Binder mutations against the HPr family protein of Desulfomonile tiedjei

The binder covers a largely hydrophobic surface of this phosphotransferase system HPr family protein, formed by helices with adjoining loops and a strand edge. The binder is a helical minibinder of 81 residues.

Target sequence: MILNYELLETKLTVSNELGLHARVATMMVQAMQNYSSQVTLVKDGVEVDARSVLGLLLLAATPGCEITVRAYGPDSEQAIQEISRLIQNEEPEKG

Starting binder sequence: SEFSEDAALLLAGVIEYAKDMGISKEKIKQIKKVLLKFLKEGEEIDEEAKKLVREEFKEKKGFSDEEFRRRVKKLLKELEN

In silico complex, binder last:
């Protein structure tokens, strides 16, 4: 059976002060469990699954860097919005 | 300064994953530098992150618990030098 969803692709800037570090990566993997869409993140020609904590950490996305999010599936818009919230979240610096 | 076993776990997992993806040695060096910086800046690694890393690492590599612990110890020793 062929599903006719559009591939959504958007560029996001990592504005979280600690970047895409272990806590954000874990939260992203957990959040993606609520979605059915296939989601990947791309940085510097490297594409990783948003459901792979090792993949997310591998991107080594520091604050200020740009990543591309690619999502395909029935809830792709919502999945991208959640990723945007996680990487652009302005958490308090007080750790 | 010394690195925790948790930091070595994350680094070992990421390095092995990068190798499996065919990422160049030069890019792996850059990734390692960034991850070491995150870890040196006092990032807390909660239990859920450790669980996910262990599960993904074991699933992809098929390592026994003993082999996994051996690789983590090796990386810890390298980081201390």
């Amino acid at each position: 059976m062929i599903l006719n969803y559009e591939l959504l692709e958007t560029k996001l800037t990592v504005s979280n002060e600690l970047g895409l570090h272990a806590r954000v990566a874990t939260m992203m993997v957990q959040a993606m469990q609520n979605y059915s869409s296939q989601v990947t993140l791309v940085k510097d020609g490297v594409e990783v699954d948003a459901r792979s904590v090792l993949g997310l950490l591998l991107l080594a996305a520091t604050p200020g860097c740009e990543i591309t999010v690619r999502a395909y599936g029935p809830d792709s818009e919502q999945a991208i919005q959640e990723i945007s919230r996680l990487i652009q979240n302005e958490e308090p610096e007080k750790g | 300064s010394e690195f925790s076993e948790d930091a070595a776990l994350l680094l070992a997992g990421v390095i092995e994953y990068a190798k499996d993806m065919g990422i160049s040695k030069e890019k792996i060096k850059q990734i390692k530098k960034v991850l070491l910086k995150f870890l040196k800046e006092g990032e807390e690694i909660d239990e859920e992150a450790k669980k996910l890393v262990r599960e993904e690492f074991k699933e992809k590599k098929g390592f026994s618990d003993e082999e996994f612990r051996r690789r983590v110890k090796k990386l810890l020793k390298e980081l201390e030098n």

All structures and effects described here come from computation, and none has been confirmed by experiment. Mutations are always in the binder. Each mutant is compared with the template, the best design up to that point, and replaces it only when predicted to bind better.

1. The mutant with E43→S and E56→W is a predicted regression from the template. In helix 3, binder E56 hydrogen-bonds to target S52 and to the backbone of target V53 and L54. Tryptophan keeps only a contact with L54, while the serine loses touch with target H21. Binder D46 reaches target T26, but binder L52 leaves T26 and V29. The lost hydrogen bonds are a likely cost, though neither mutation is tested alone.

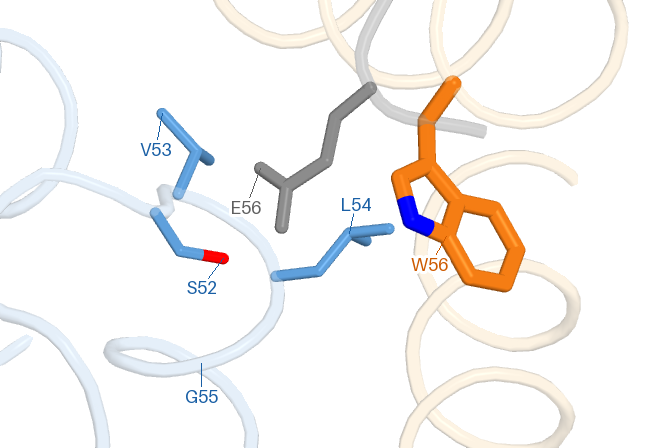
E56→W beside target S52, V53, L54 and G55, with the old side chain in gray, the new one in orange and target residues in blue. Only one of the repeated predictions is pictured each time, with dashes for its possible hydrogen bonds; the text counts only contacts that most of the models share.

2. If we introduce L52→N, we see looser predicted binding. The helix 3 leucine rests against target T26, V29 and V53, which asparagine only grazes. A polar amide is probably a poor match for this mostly nonpolar patch.

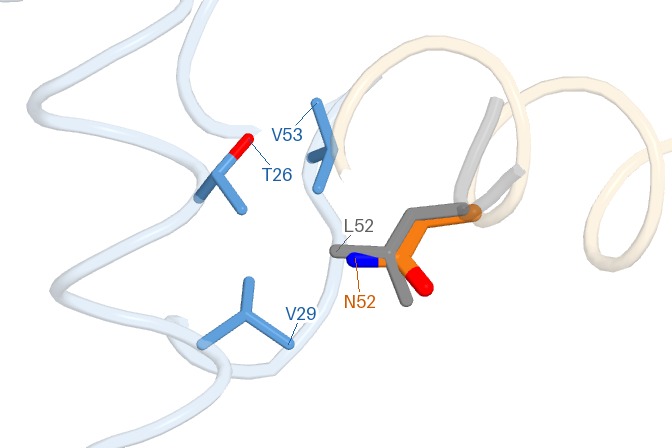
L52→N with target T26, V29 and V53.

3. For F38→Q, the predicted binding verdict is favorable, and this mutant becomes the template. The helix 2 phenylalanine lies against target H21 and T62. Glutamine gives up T62, keeps H21 and hydrogen-bonds to the backbone of target L18 and A61. Binder E43 also gains a salt bridge to target R23. These loops offer backbone polar groups, which plausibly suit an amide better than a phenyl ring.

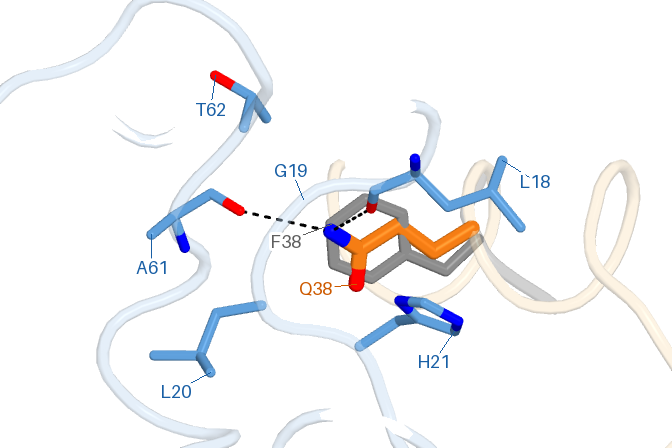
F38→Q among target L18, G19, L20, H21, A61 and T62.

4. Carrying A49→L and V53→Q, the binder is about unchanged in predicted binding. In helix 3, the alanine only brushes target A22 and T26, whereas leucine settles against target A22 and V53. The glutamine keeps the valine's contact with target L54 but drops target V53, and the salt bridge from binder E43 disappears. Gains and losses may cancel, and neither mutation is kept.

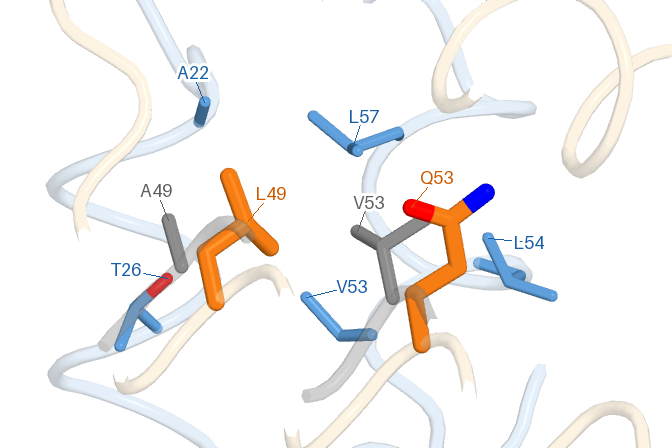
A49→L and V53→Q with target A22, T26, V53, L54 and L57.

5. V34→Y gives a worse binder in the prediction. Like the helix 2 valine, tyrosine contacts target A60 and T62, and it adds a hydrogen bond to the backbone of target A61. However, binder A18 loses target L58, binder I31 loses target A60, and the E43 salt bridge goes. The large ring may displace its neighbors at a cost the new bond does not repay.

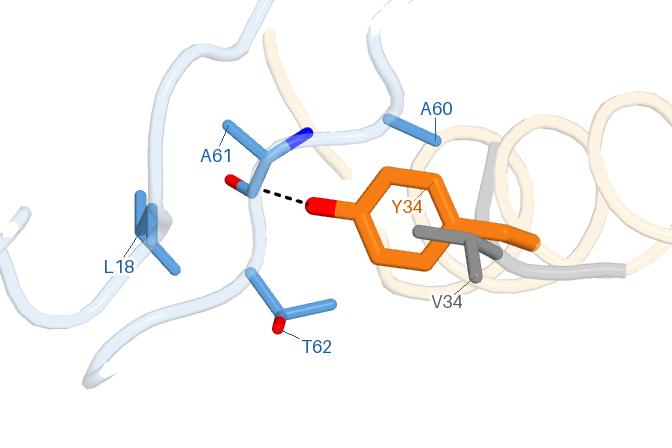
V34→Y near target L18, A60, A61 and T62.

6. With I23→F and E48→S present, the binder's predicted hold stays about the same. The loop isoleucine touches target L58, and phenylalanine extends this to target V46. In helix 3, serine only skims target T26 and Q30, where glutamate lay against T26. Binder A49 picks up T26, while binder A18 leaves target L58. The pair seems to redistribute contacts without a net gain.

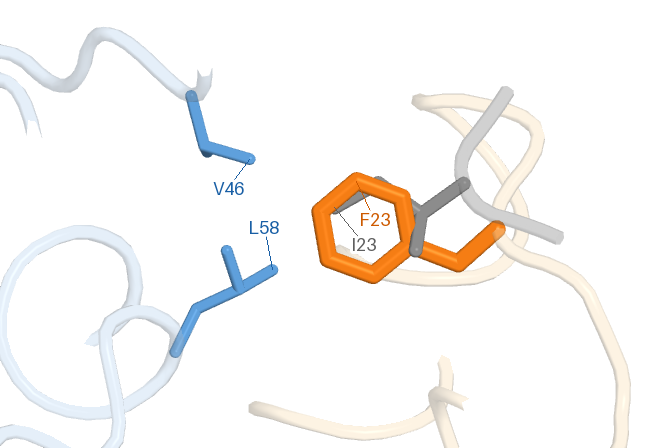
I23→F beside target V46 and L58.

7. E41→K brings no real change from the template in predicted binding. The helix 2 glutamate hardly reaches target L18, while lysine lies against it. Binder E43 trades its salt bridge for a hydrogen bond to target H21, and binder L10 loses target L57. Reversing the charge here appears to matter little overall.

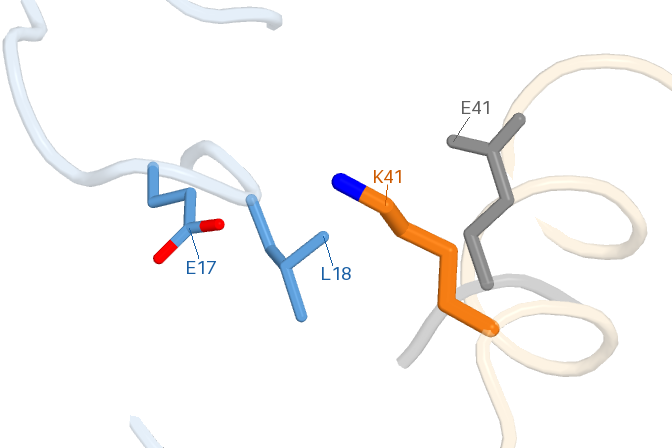
E41→K near target E17 and L18.

8. If we introduce E41→D, modelled binding stays roughly steady. Aspartate keeps the charge on a shorter side chain and, like glutamate, makes only glancing contact with target L18. This fits a position at the rim of the interface.

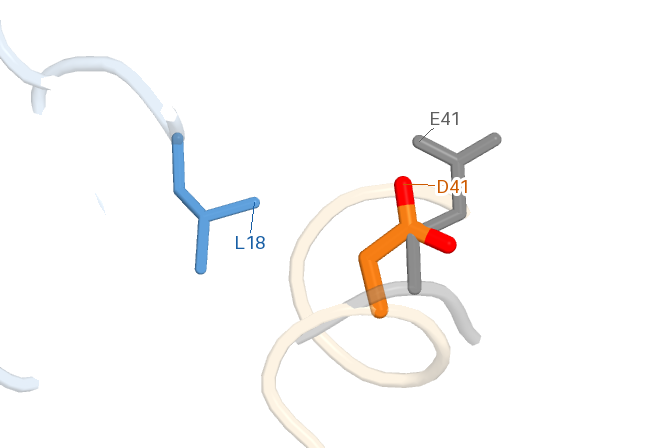
E41→D near target L18.

9. For Y17→F with L35→W, the predicted verdict is unfavorable. In helix 1, phenylalanine covers target L54, G55 and L58 just as tyrosine does. In helix 2, tryptophan keeps the leucine's contact with target L57, hydrogen-bonds to its backbone and reaches target H21. Binder K27 gains target V46, but binder A18 loses target L58 and the E43 salt bridge breaks. The indole may be too bulky, although the missing hydroxyl cannot be ruled out.

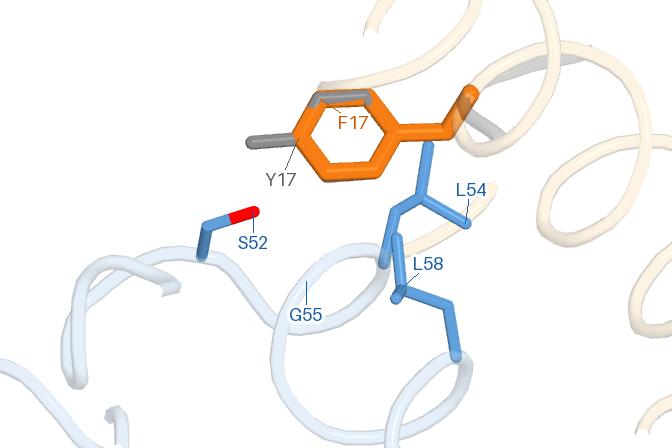
Y17→F with target S52, L54, G55 and L58.

10. Carrying G13→S, the binder is improved in predicted binding and becomes the template. Both glycine and serine sit at the fringe of target L54, and binder A18 loses target L58, so the contacts do not explain the gain. One possibility is that replacing a flexible glycine steadies helix 1.

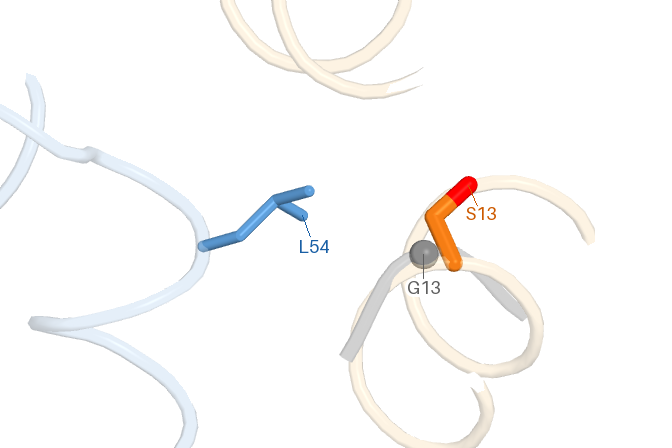
G13→S near target L54.

11. K19→R with E43→A yields a better predicted binder, and both mutations pass into the template. Neither position touches the target consistently before or after, since binder E43 no longer holds its salt bridge in the G13→S design. The contacts offer no explanation, and the credit cannot be assigned to either mutation.

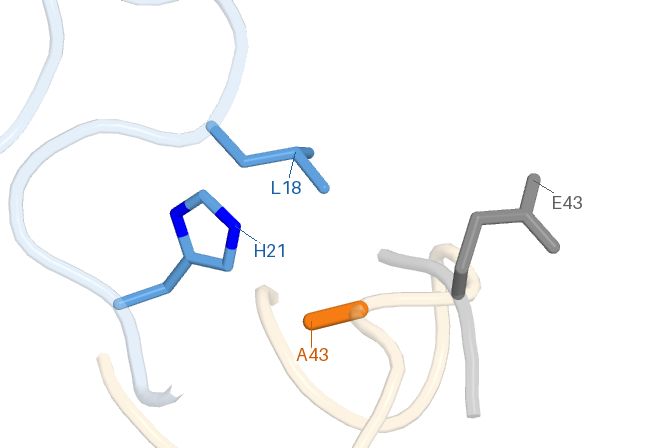
E43→A near target L18 and H21, with the old binder laid onto the new pose.

12. With V53→L present, the binder's hold is predicted to loosen. The helix 3 valine contacts target L54, and leucine touches both L54 and target V53. The added contact does not account for the decline, though leucine's shape may fit this spot less well.

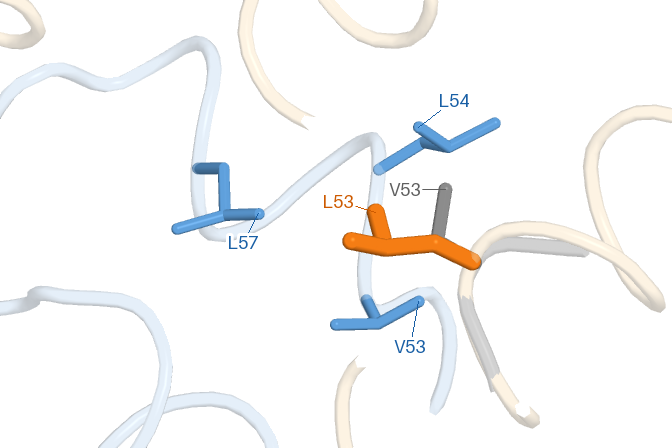
V53→L against target V53, L54 and L57.

13. A43→L is a predicted step back from the template. Neither side chain has a lasting contact with the target from this loop, but binder F57 loses target L54. The effect is presumably indirect, perhaps through a shift in the neighboring helix 3.

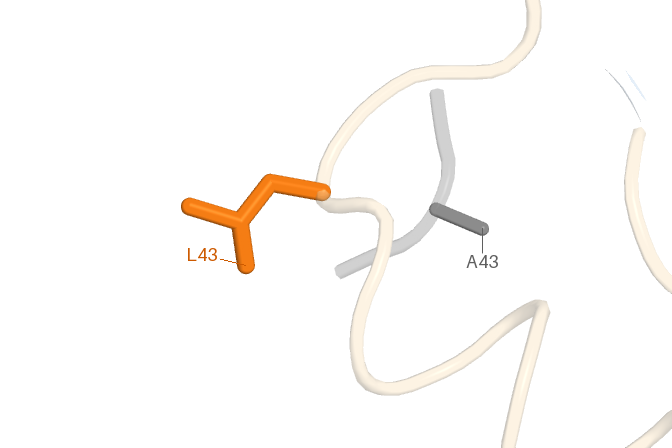
A43→L, with the old binder laid onto the new pose and no target residue close enough to draw.

14. If we introduce L52→I, we see weaker predicted binding. Isoleucine keeps target V53 but loses target T26 and V29, and a new contact between binder S13 and target L54 does not compensate. Taken with the asparagine mutant, this suggests that the patch needs leucine's shape as well as its hydrophobicity.

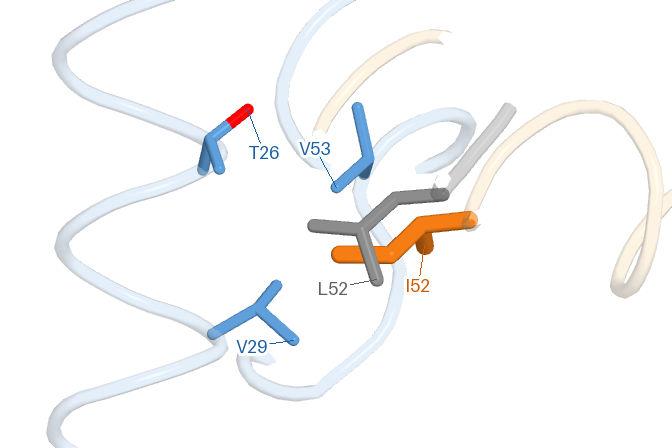
L52→I with target T26, V29 and V53.

15. For E41→K with V53→L, the computed binding verdict is unfavorable. Lysine reaches target L18, where the template's glutamate has no regular contact, and leucine again adds target V53 to L54. The leucine is the likelier cause, since it also lowers predicted binding by itself.

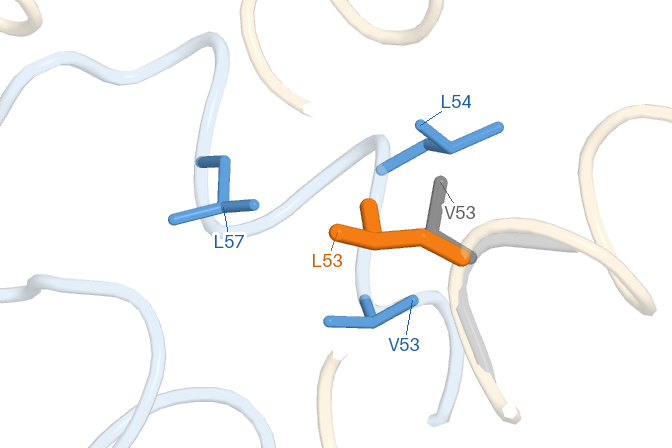
V53→L beside target V53, L54 and L57.

16. Carrying E41→K alone, the binder is essentially unchanged in predicted binding. Here neither glutamate nor lysine stays in touch with the target. This supports reading position 41 as tolerant and the previous loss as due to V53→L.

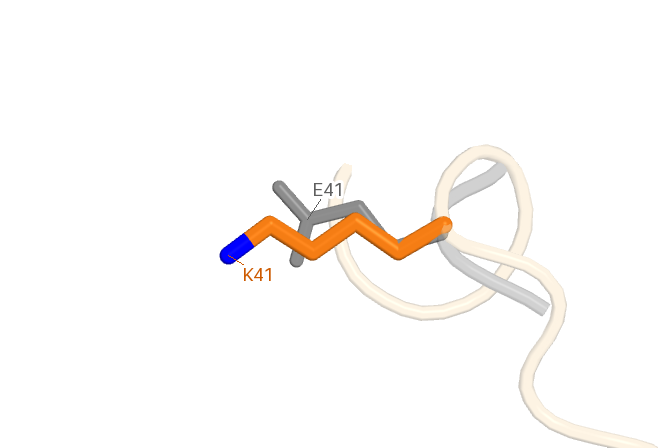
E41→K, with no target residue close enough to draw.

17. V53→L with F57→H gives a worse predicted binder. Leucine again touches target V53 and L54, while histidine largely gives up the contact that the helix 3 phenylalanine makes with L54. Binder L35 gains target L57, binder E56 gains target V53, and binder A49 replaces E48 against target T26. Because V53→L is already unfavorable alone, the histidine's own effect is uncertain.

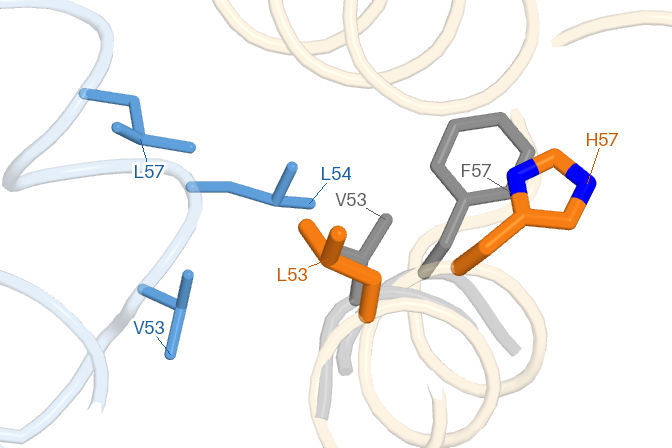
V53→L and F57→H with target V53, L54 and L57.

The best design is the template from mutant 11, carrying G13→S, K19→R, F38→Q and E43→A. It is predicted to bind far better than the starting design, and its interface is modelled with confidence.

Final binder sequence: SEFSEDAALLLASVIEYARDMGISKEKIKQIKKVLLKQLKEGAEIDEEAKKLVREEFKEKKGFSDEEFRRRVKKLLKELEN

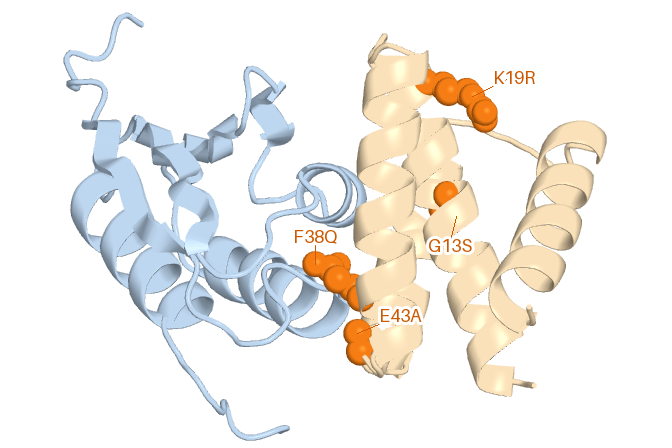
The final complex, with the target in pale blue, the binder in pale orange and side chains that differ from the start as orange spheres.

The predictions favor a binder that covers target L54, L57 and L58 with nonpolar or aromatic side chains, supplied here by binder L10, V14, Y17, I23, I31, V53 and F57. Binder K27 and E48 add flanking contacts with target V46 and T26, respectively. Shape counts as well as hydrophobicity: the models prefer leucine at binder 52 for target T26, V29 and V53, valine over leucine at binder 53, and valine over tyrosine at binder 34 for target A60 and T62.

Polar side chains are favored where the target offers backbone partners. Glutamine at binder 38 bonds to the backbone of target L18 and lies against H21. Glutamate at binder 56 bonds to target S52 and the backbone of target V53 and L54, and looks worth keeping. Serine is preferred to glycine at binder 13, and R19 and A43 are favored as a pair, while position 41 accepts either charge.

The predictions argue against asparagine or isoleucine at binder 52, leucine at 43 or 53, and tyrosine at 34. Tryptophan at 35 or 56 is also suspect, though each is seen only alongside another mutation. An extra contact is no guarantee of better predicted binding, especially when neighboring residues lose theirs.